Q: What is the target?

A: It is a flavohemoprotein from Gammaproteobacteria, or possibly one domain of it. The site is a largely helical surface where many acidic side chains surround a few hydrophobic ones.

Q: The target sequence is MNQHNLEIFNRSLQRVTSSPAFFDCFYDNFINQSDEISRFFKNRDMAQLKKKLRETLFMLAETAEGRPGLTLYIEMLGRIHKRLNVQRKHFNMWEEALLEAVKIYDDEYDDEVLAAWLYVIDEVIETMFSALEEARLKAS

The starting binder, a nanobody, is DVQLQASGGGSVQAGGSLRLSCVASQNDIFKAAAGWYRQVPGSQRERVALIALDRISYAGSVEGRFTISRDNAKNSIYLQMNNLKPEDSAVYYCRAWGDRTYWGQGTQVTVSS

Predicted complex (target, then binder):
Amino acid sequence: MNQHNLEIFNRSLQRVTSSPAFFDCFYDNFINQSDEISRFFKNRDMAQLKKKLRETLFMLAETAEGRPGLTLYIEMLGRIHKRLNVQRKHFNMWEEALLEAVKIYDDEYDDEVLAAWLYVIDEVIETMFSALEEARLKAS
Amino acid sequence: DVQLQASGGGSVQAGGSLRLSCVASQNDIFKAAAGWYRQVPGSQRERVALIALDRISYAGSVEGRFTISRDNAKNSIYLQMNNLKPEDSAVYYCRAWGDRTYWGQGTQVTVSS
């Protein structure tokens, strides 16, 4: 992970999370993309989900050195989707919803902010999806 | 609205090279970020390469063999694929991050043994 991108990511994260509505915006954007995504969140504790996403994003912002414990945590997050019919397209839709919320809530949003978020969260998506697919292959 | 048109796919023997192109119908679509993805039928689409401003990353399976590039004057991105292997066979899709995500319709790459 590039240190410059991590610094930009961290500053942007601080700006957007200064509003508690940021996570509401993200989940609204994501859930409303399709009936299929809506069904993944039926009967879920949304307050717990927002808390967990906040914690994960701040862990990413703090990890300048790519700590192995963070990778294992992200892999576990991927694997917990094993029994859901979650596909790579849904992770891409998750990414889009998150970036849209950043654009709305970061009053210093620009191409560098977009690039920094992409470097961080695209790697998260790749790690989560790889772990999920490995878990599915072992269960078949 | 915005359209991404991918091209340059085809059939090649293992060890060969291909260059994919993707052109956007509007200016500045690739300015901030762009990527290439691929999908084998029956599998999930996977990231191959990402360019964000002047920073580039690759999937480990293609690093050292593939090169993403961008020509903002032509509203285009490219993927130079060298030393192709049968496992590189897939439909390749370009992607852009603008006001929302845009996807190309894909171009087929087939690498024979």
């Amino acid at each position: 992970m590039n240190q410059h991108n991590l610094e930009i990511f961290n500053r942007s994260l601080q700006r957007v999370t200064s509003s508690p509505a940021f996570f509401d915006c993200f989940y609204d954007n994501f859930i409303n993309q399709s009936d299929e995504i809506s069904r993944f969140f039926k009967n879920r504790d949304m307050a717990q989900l927002k808390k967990k996403l906040r914690e994960t994003l701040f862990m990413l912002a703090e990890t300048a050195e790519g700590r192995p414990g963070l990778t294992l945590y992200i892999e576990m997050l991927g694997r917990i989707h094993k029994r859901l019919n979650v596909q790579r397209k849904h992770f891409n839709m998750w990414e889009e919803a998150l970036l849209e919320a950043v654009k709305i809530y970061d009053d210093e949003y620009d191409d560098e902010v977009l690039a920094a978020w992409l470097y961080v969260i695209d790697e998260v998506i790749e790690t989560m999806f790889s772990a999920l697919e490995e878990a599915r292959l072992k269960a078949s | 609205d915005v359209q991404l048109q991918a091209s340059g796919g085809g059939s090649v023997q293992a060890g060969g090279s291909l260059r994919l192109s993707c052109v956007a119908s509007q200016n500045d679509i690739f300015k901030a970020a762009a990527g290439w993805y691929r999908q084998v039928p029956g599998s999930q689409r996977e990231r191959v390469a990402l360019i964000a401003l002047d920073r580039i990353s690759y999937a480990g399976s293609v690093e050292g063999r593939f090169t993403i590039s961008r020509d903002n004057a032509k509203n285009s991105i490219y993927l130079q694929m060298n030393n192709l292997k049968p496992e590189d066979s897939a439909v390749y899709y370009c992607r852009a991050w603008g006001d929302r995500t845009y996807w190309g319709q894909g171009t087929q790459v087939t690498v024979s043994s």

How should I read the results?

A: All structures and binding effects here come from models, not experiments. Numbering runs sequentially along each chain, without an antibody scheme, and each candidate is compared with the running best, initially the starting binder.

Q: What does A52R+S57I do in the binder's CDR2?

A: Predicted affinity decreases sharply. A52 rests against target A115, while S57 has no lasting contact. The candidate has no reliable pose, so its contacts are unknown. Arginine may be too large for that spot, but the two replacements cannot be separated.

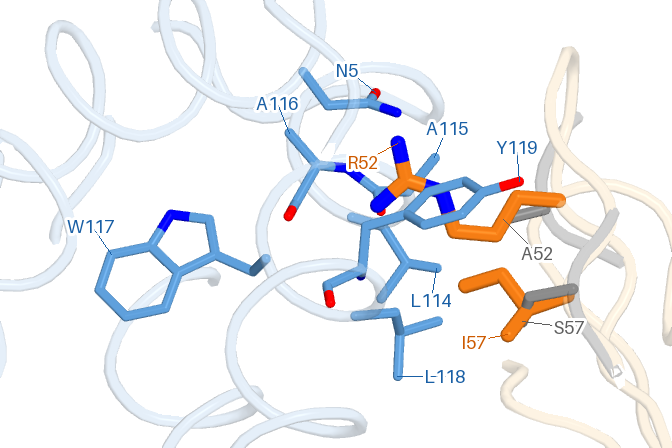
A52R+S57I is overlaid on the earlier pose near target A115, L118 and Y119, with old side chains gray, new ones orange and target residues blue. Only one of the repeated predictions is pictured each time, with dashes for its possible hydrogen bonds; the description keeps to bonds found in a majority of the models.

Q: How about R55G+R95H, in CDR2 and CDR3?

A: The pair is predicted to impair binding severely. Binder R55 lies against target Y119, and binder R95 forms a salt bridge with target E95. No dependable pose emerges for the candidate. Glycine has no side chain to pack and histidine is mostly neutral, so either could be responsible.

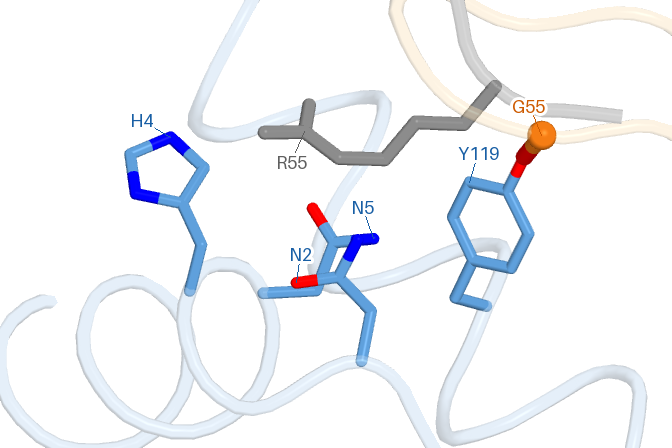
R55G is shown with target N2, H4, N5 and Y119.

Q: And R55T+I56F, both in CDR2?

A: Predicted binding is much stronger, and this becomes the running best. T55 keeps arginine's contact with target Y119, also touches N2, and hydrogen-bonds to N5. A short hydroxyl side chain plausibly suits these asparagines. Position 56 has no steady contact before or after, although its share of the gain cannot be separated out.

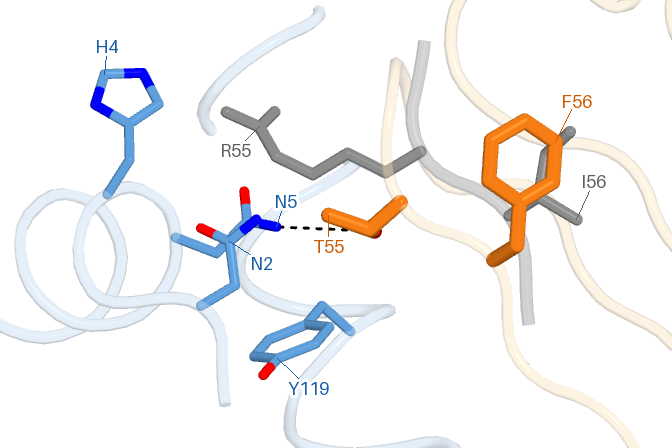
R55T+I56F appears beside target N2, H4, N5 and Y119.

Q: What happens with A52F in CDR2?

A: Predicted affinity falls steeply. Alanine's methyl group meets target A115, whereas with phenylalanine the binder cannot be placed with confidence. Together with the arginine candidate, this suggests there is little room here.

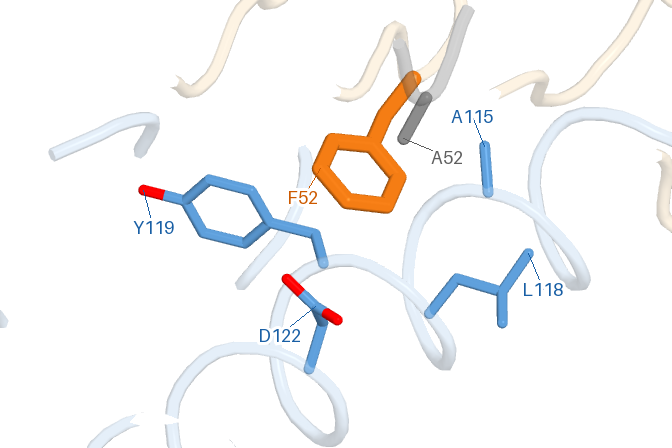
A52F is drawn with target A115, L118, Y119 and D122.

Q: What about T55S?

A: It is predicted to improve binding and is carried forward. Serine retains the hydrogen bond to target N5 and the packing against Y119, and the contact with N2 becomes a second hydrogen bond. Shedding threonine's methyl group may let the hydroxyl sit better between the two amides.

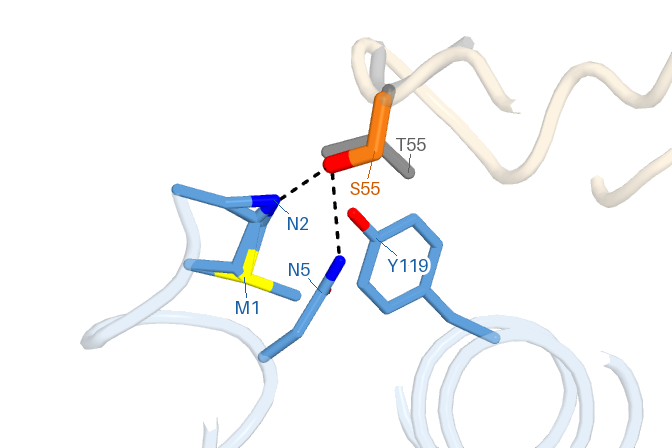
T55S is shown among target M1, N2, N5 and Y119.

Q: How does F56L fare, next door?

A: It is inferior by the score. Binder F56 only grazes target Y119 in the running best, and leucine makes no lasting contact. So small a difference does not really explain the result.

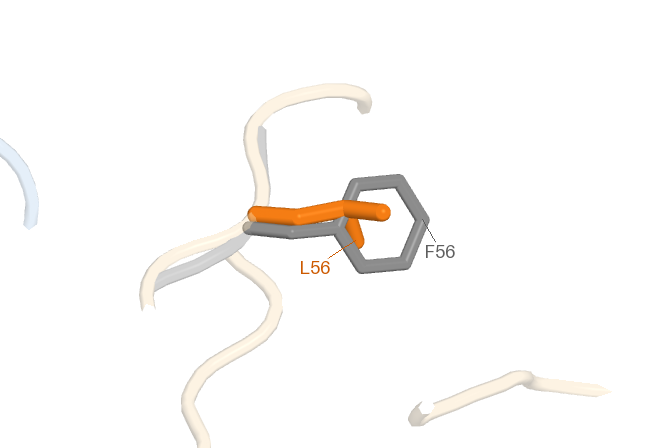
F56L is shown with no target residue near enough to draw.

Q: What does R95K do in CDR3?

A: Predicted binding is far weaker. Lysine still forms the salt bridge with target E95, but binder T101 loses its packing against target E96. Charge alone is apparently insufficient, and arginine's broad, flat guanidinium group may hold this part of the loop better against the acidic pair.

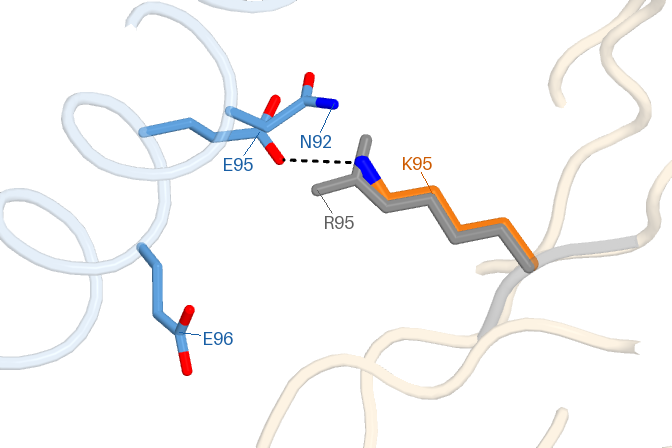
R95K appears with target N92, E95 and E96.

Q: And L50K+W97L, in CDR2 and CDR3?

A: Predicted affinity decreases greatly. Binder L50 packs against target L118 and D122, while W97 also covers L118 and hydrogen-bonds to E95. The candidate yields no trustworthy pose. Lysine puts a charge beside a hydrophobic residue, and leucine lacks tryptophan's hydrogen-bond donor, but the pair does not reveal which matters more.

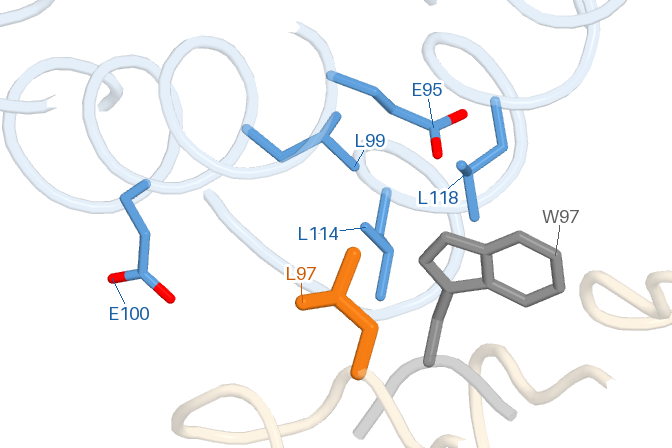
W97L is drawn with target E95, L99, E100, L114 and L118.

Q: What is the effect of S55L?

A: It is predicted to impair binding. Leucine touches target N2, N5 and Y119 but cannot make serine's two hydrogen bonds, and binder Q44 also loses its hydrogen bond to target Q87. Nonpolar contact seems a poor substitute beside these asparagines.

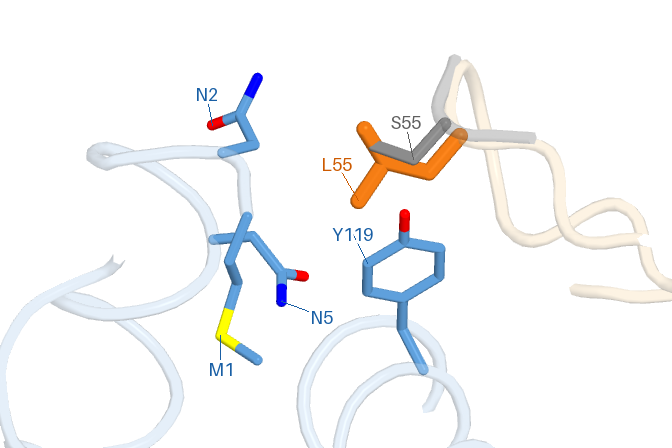
S55L is shown beside target M1, N2, N5 and Y119.

Q: What about L50K on its own?

A: It is far inferior by the score. Lysine stays against target D122 without forming a salt bridge, and leucine's contact with L118 disappears. The position probably needs hydrophobic packing despite the nearby acid. Since L50K is so costly alone, the earlier pair says little about W97L.

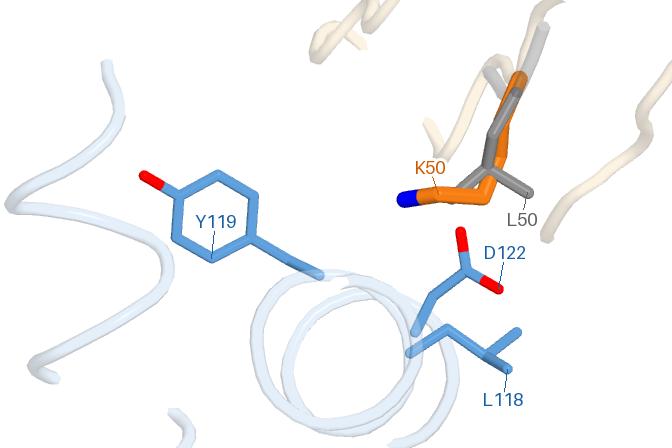
L50K appears with target L118, Y119 and D122.

Q: How does F56N+S57I do in CDR2?

A: Predicted binding is much weaker. Binder N56 loses phenylalanine's faint touch on target Y119. I57 packs against Y119, where serine only brushes Y119, D122 and E123. Meanwhile binder L50 loses target L118 and binder L53 loses A115. The loop may sit less well overall, though neither replacement can be singled out.

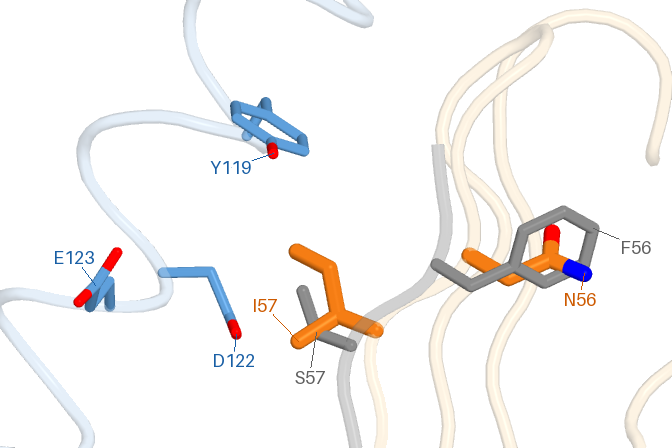
F56N+S57I is drawn near target Y119, D122 and E123.

Q: And L53F, in the same loop?

A: Predicted affinity drops substantially. Phenylalanine keeps leucine's contacts with target E112 and A115 and adds D111, but binder L50 comes away from target L118. The larger ring may prop the loop off the helix, trading hydrophobic packing for a less suitable contact with an acid.

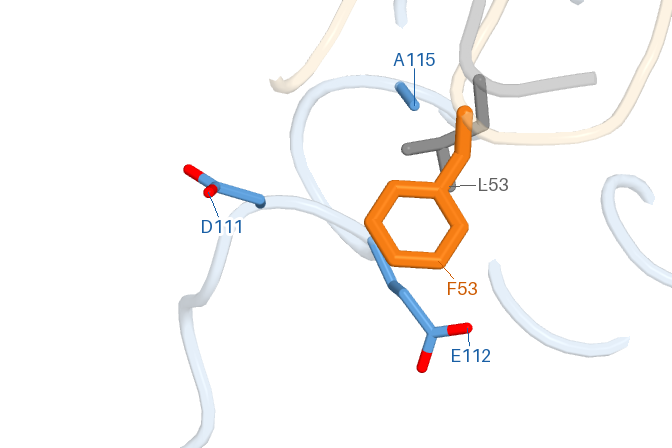
L53F is shown against target D111, E112 and A115.

Q: What does A32K do in CDR1?

A: It is predicted to impair binding greatly. Alanine nestles against target D111 and L114, while lysine only skims E100 and L114, and the pose shifts. Binder K31 loses its salt bridge to target D111, and binder Q44 leaves Q87. Binder Y37 and R95 gain a hydrogen bond and a salt bridge, respectively, to target D122, but binder R45 ends up near the like-charged target R88. Lysine is probably too long for the original fit.

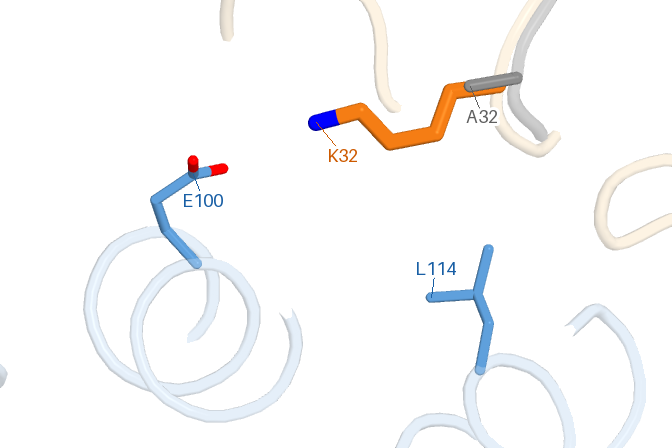
A32K appears near target E100 and L114, with the old binder overlaid on the new pose.

Q: How about G98A in CDR3?

A: Predicted affinity increases, making this the running best. Glycine has no steady contact, and alanine only just reaches target L114. That hardly accounts for the gain. Alanine might restrict the loop to a useful shape, but the contacts do not establish this.

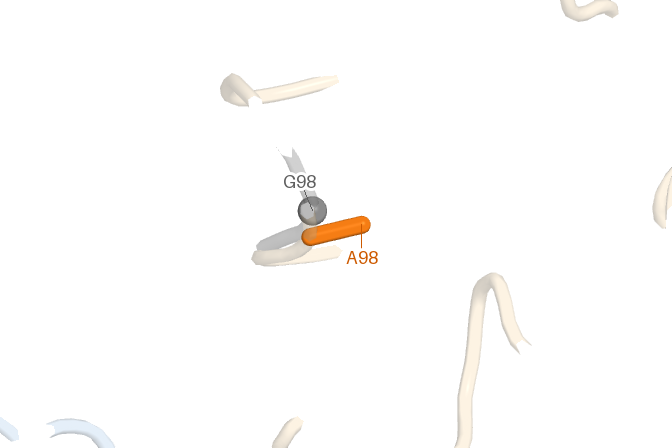
G98A is shown without target residues, none being close enough to draw.

Q: What happens with S55I?

A: Predicted binding is weaker. Isoleucine packs against target N5 and Y119, but the hydrogen bonds to N2 and N5 are gone. A new contact between binder L53 and target D111 evidently does not compensate. As with leucine, the missing hydroxyl is the likely reason.

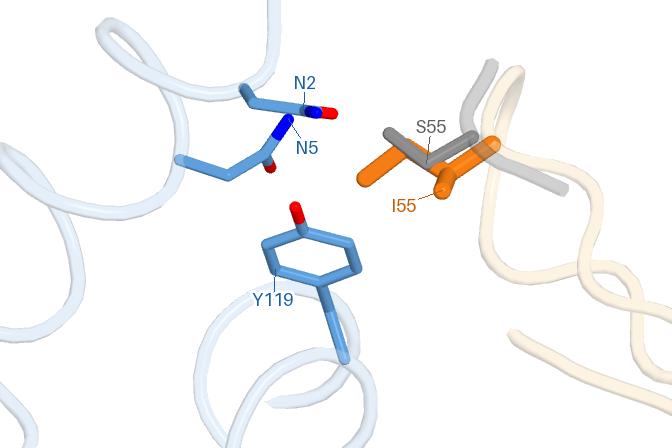
S55I is drawn with target N2, N5 and Y119.

Q: Which design is best overall?

A: It is the one carrying R55S+I56F+G98A relative to the start. Its predicted binding is far stronger than the starting binder's, and its interface is modelled with confidence.

Its sequence is DVQLQASGGGSVQAGGSLRLSCVASQNDIFKAAAGWYRQVPGSQRERVALIALDSFSYAGSVEGRFTISRDNAKNSIYLQMNNLKPEDSAVYYCRAWADRTYWGQGTQVTVSS

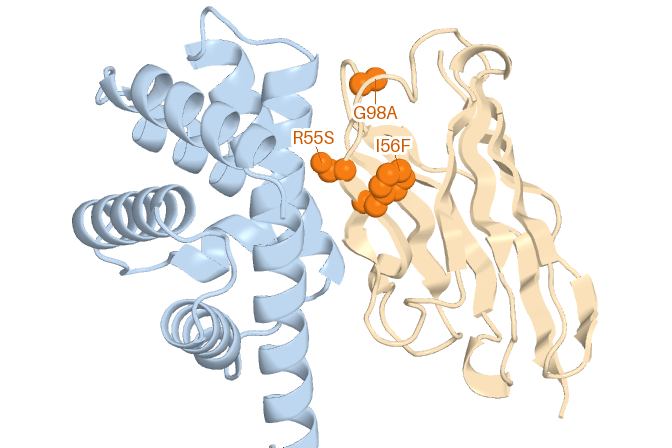
The whole final complex is shown with the target pale blue, the binder pale orange and the side chains that differ from the start as orange spheres.

Q: What does this target want from a binder?

A: The predictions favor a close hydrophobic fit with polar contacts around it. Binder A32 and A52 stay small against target L114 and A115, respectively. Leucines at binder positions 50 and 53 cover target L118 and A115. At position 55, serine is preferred, with hydrogen bonds to target N2 and N5. Arginine is favored over lysine at 95, where it pairs with target E95 and E96. F56 and A98 are also preferred, for reasons the contacts leave unclear.

Other binder residues contribute contacts without having been tested individually. W97 meets target E95 and L118, K31 pairs with D111, and D99 and T101 hydrogen-bond to K103 and E96. In the binder's framework, R47 pairs with target D122 and E123, while Q44 and R45 engage the region around Q87 and R88.

The predictions argue against long or bulky side chains at binder positions 32 and 52, an aromatic ring at 53, and purely nonpolar ones at 55. They also discourage adding positive charge simply because the surface is acidic, since lysine fares poorly at 32 and 50.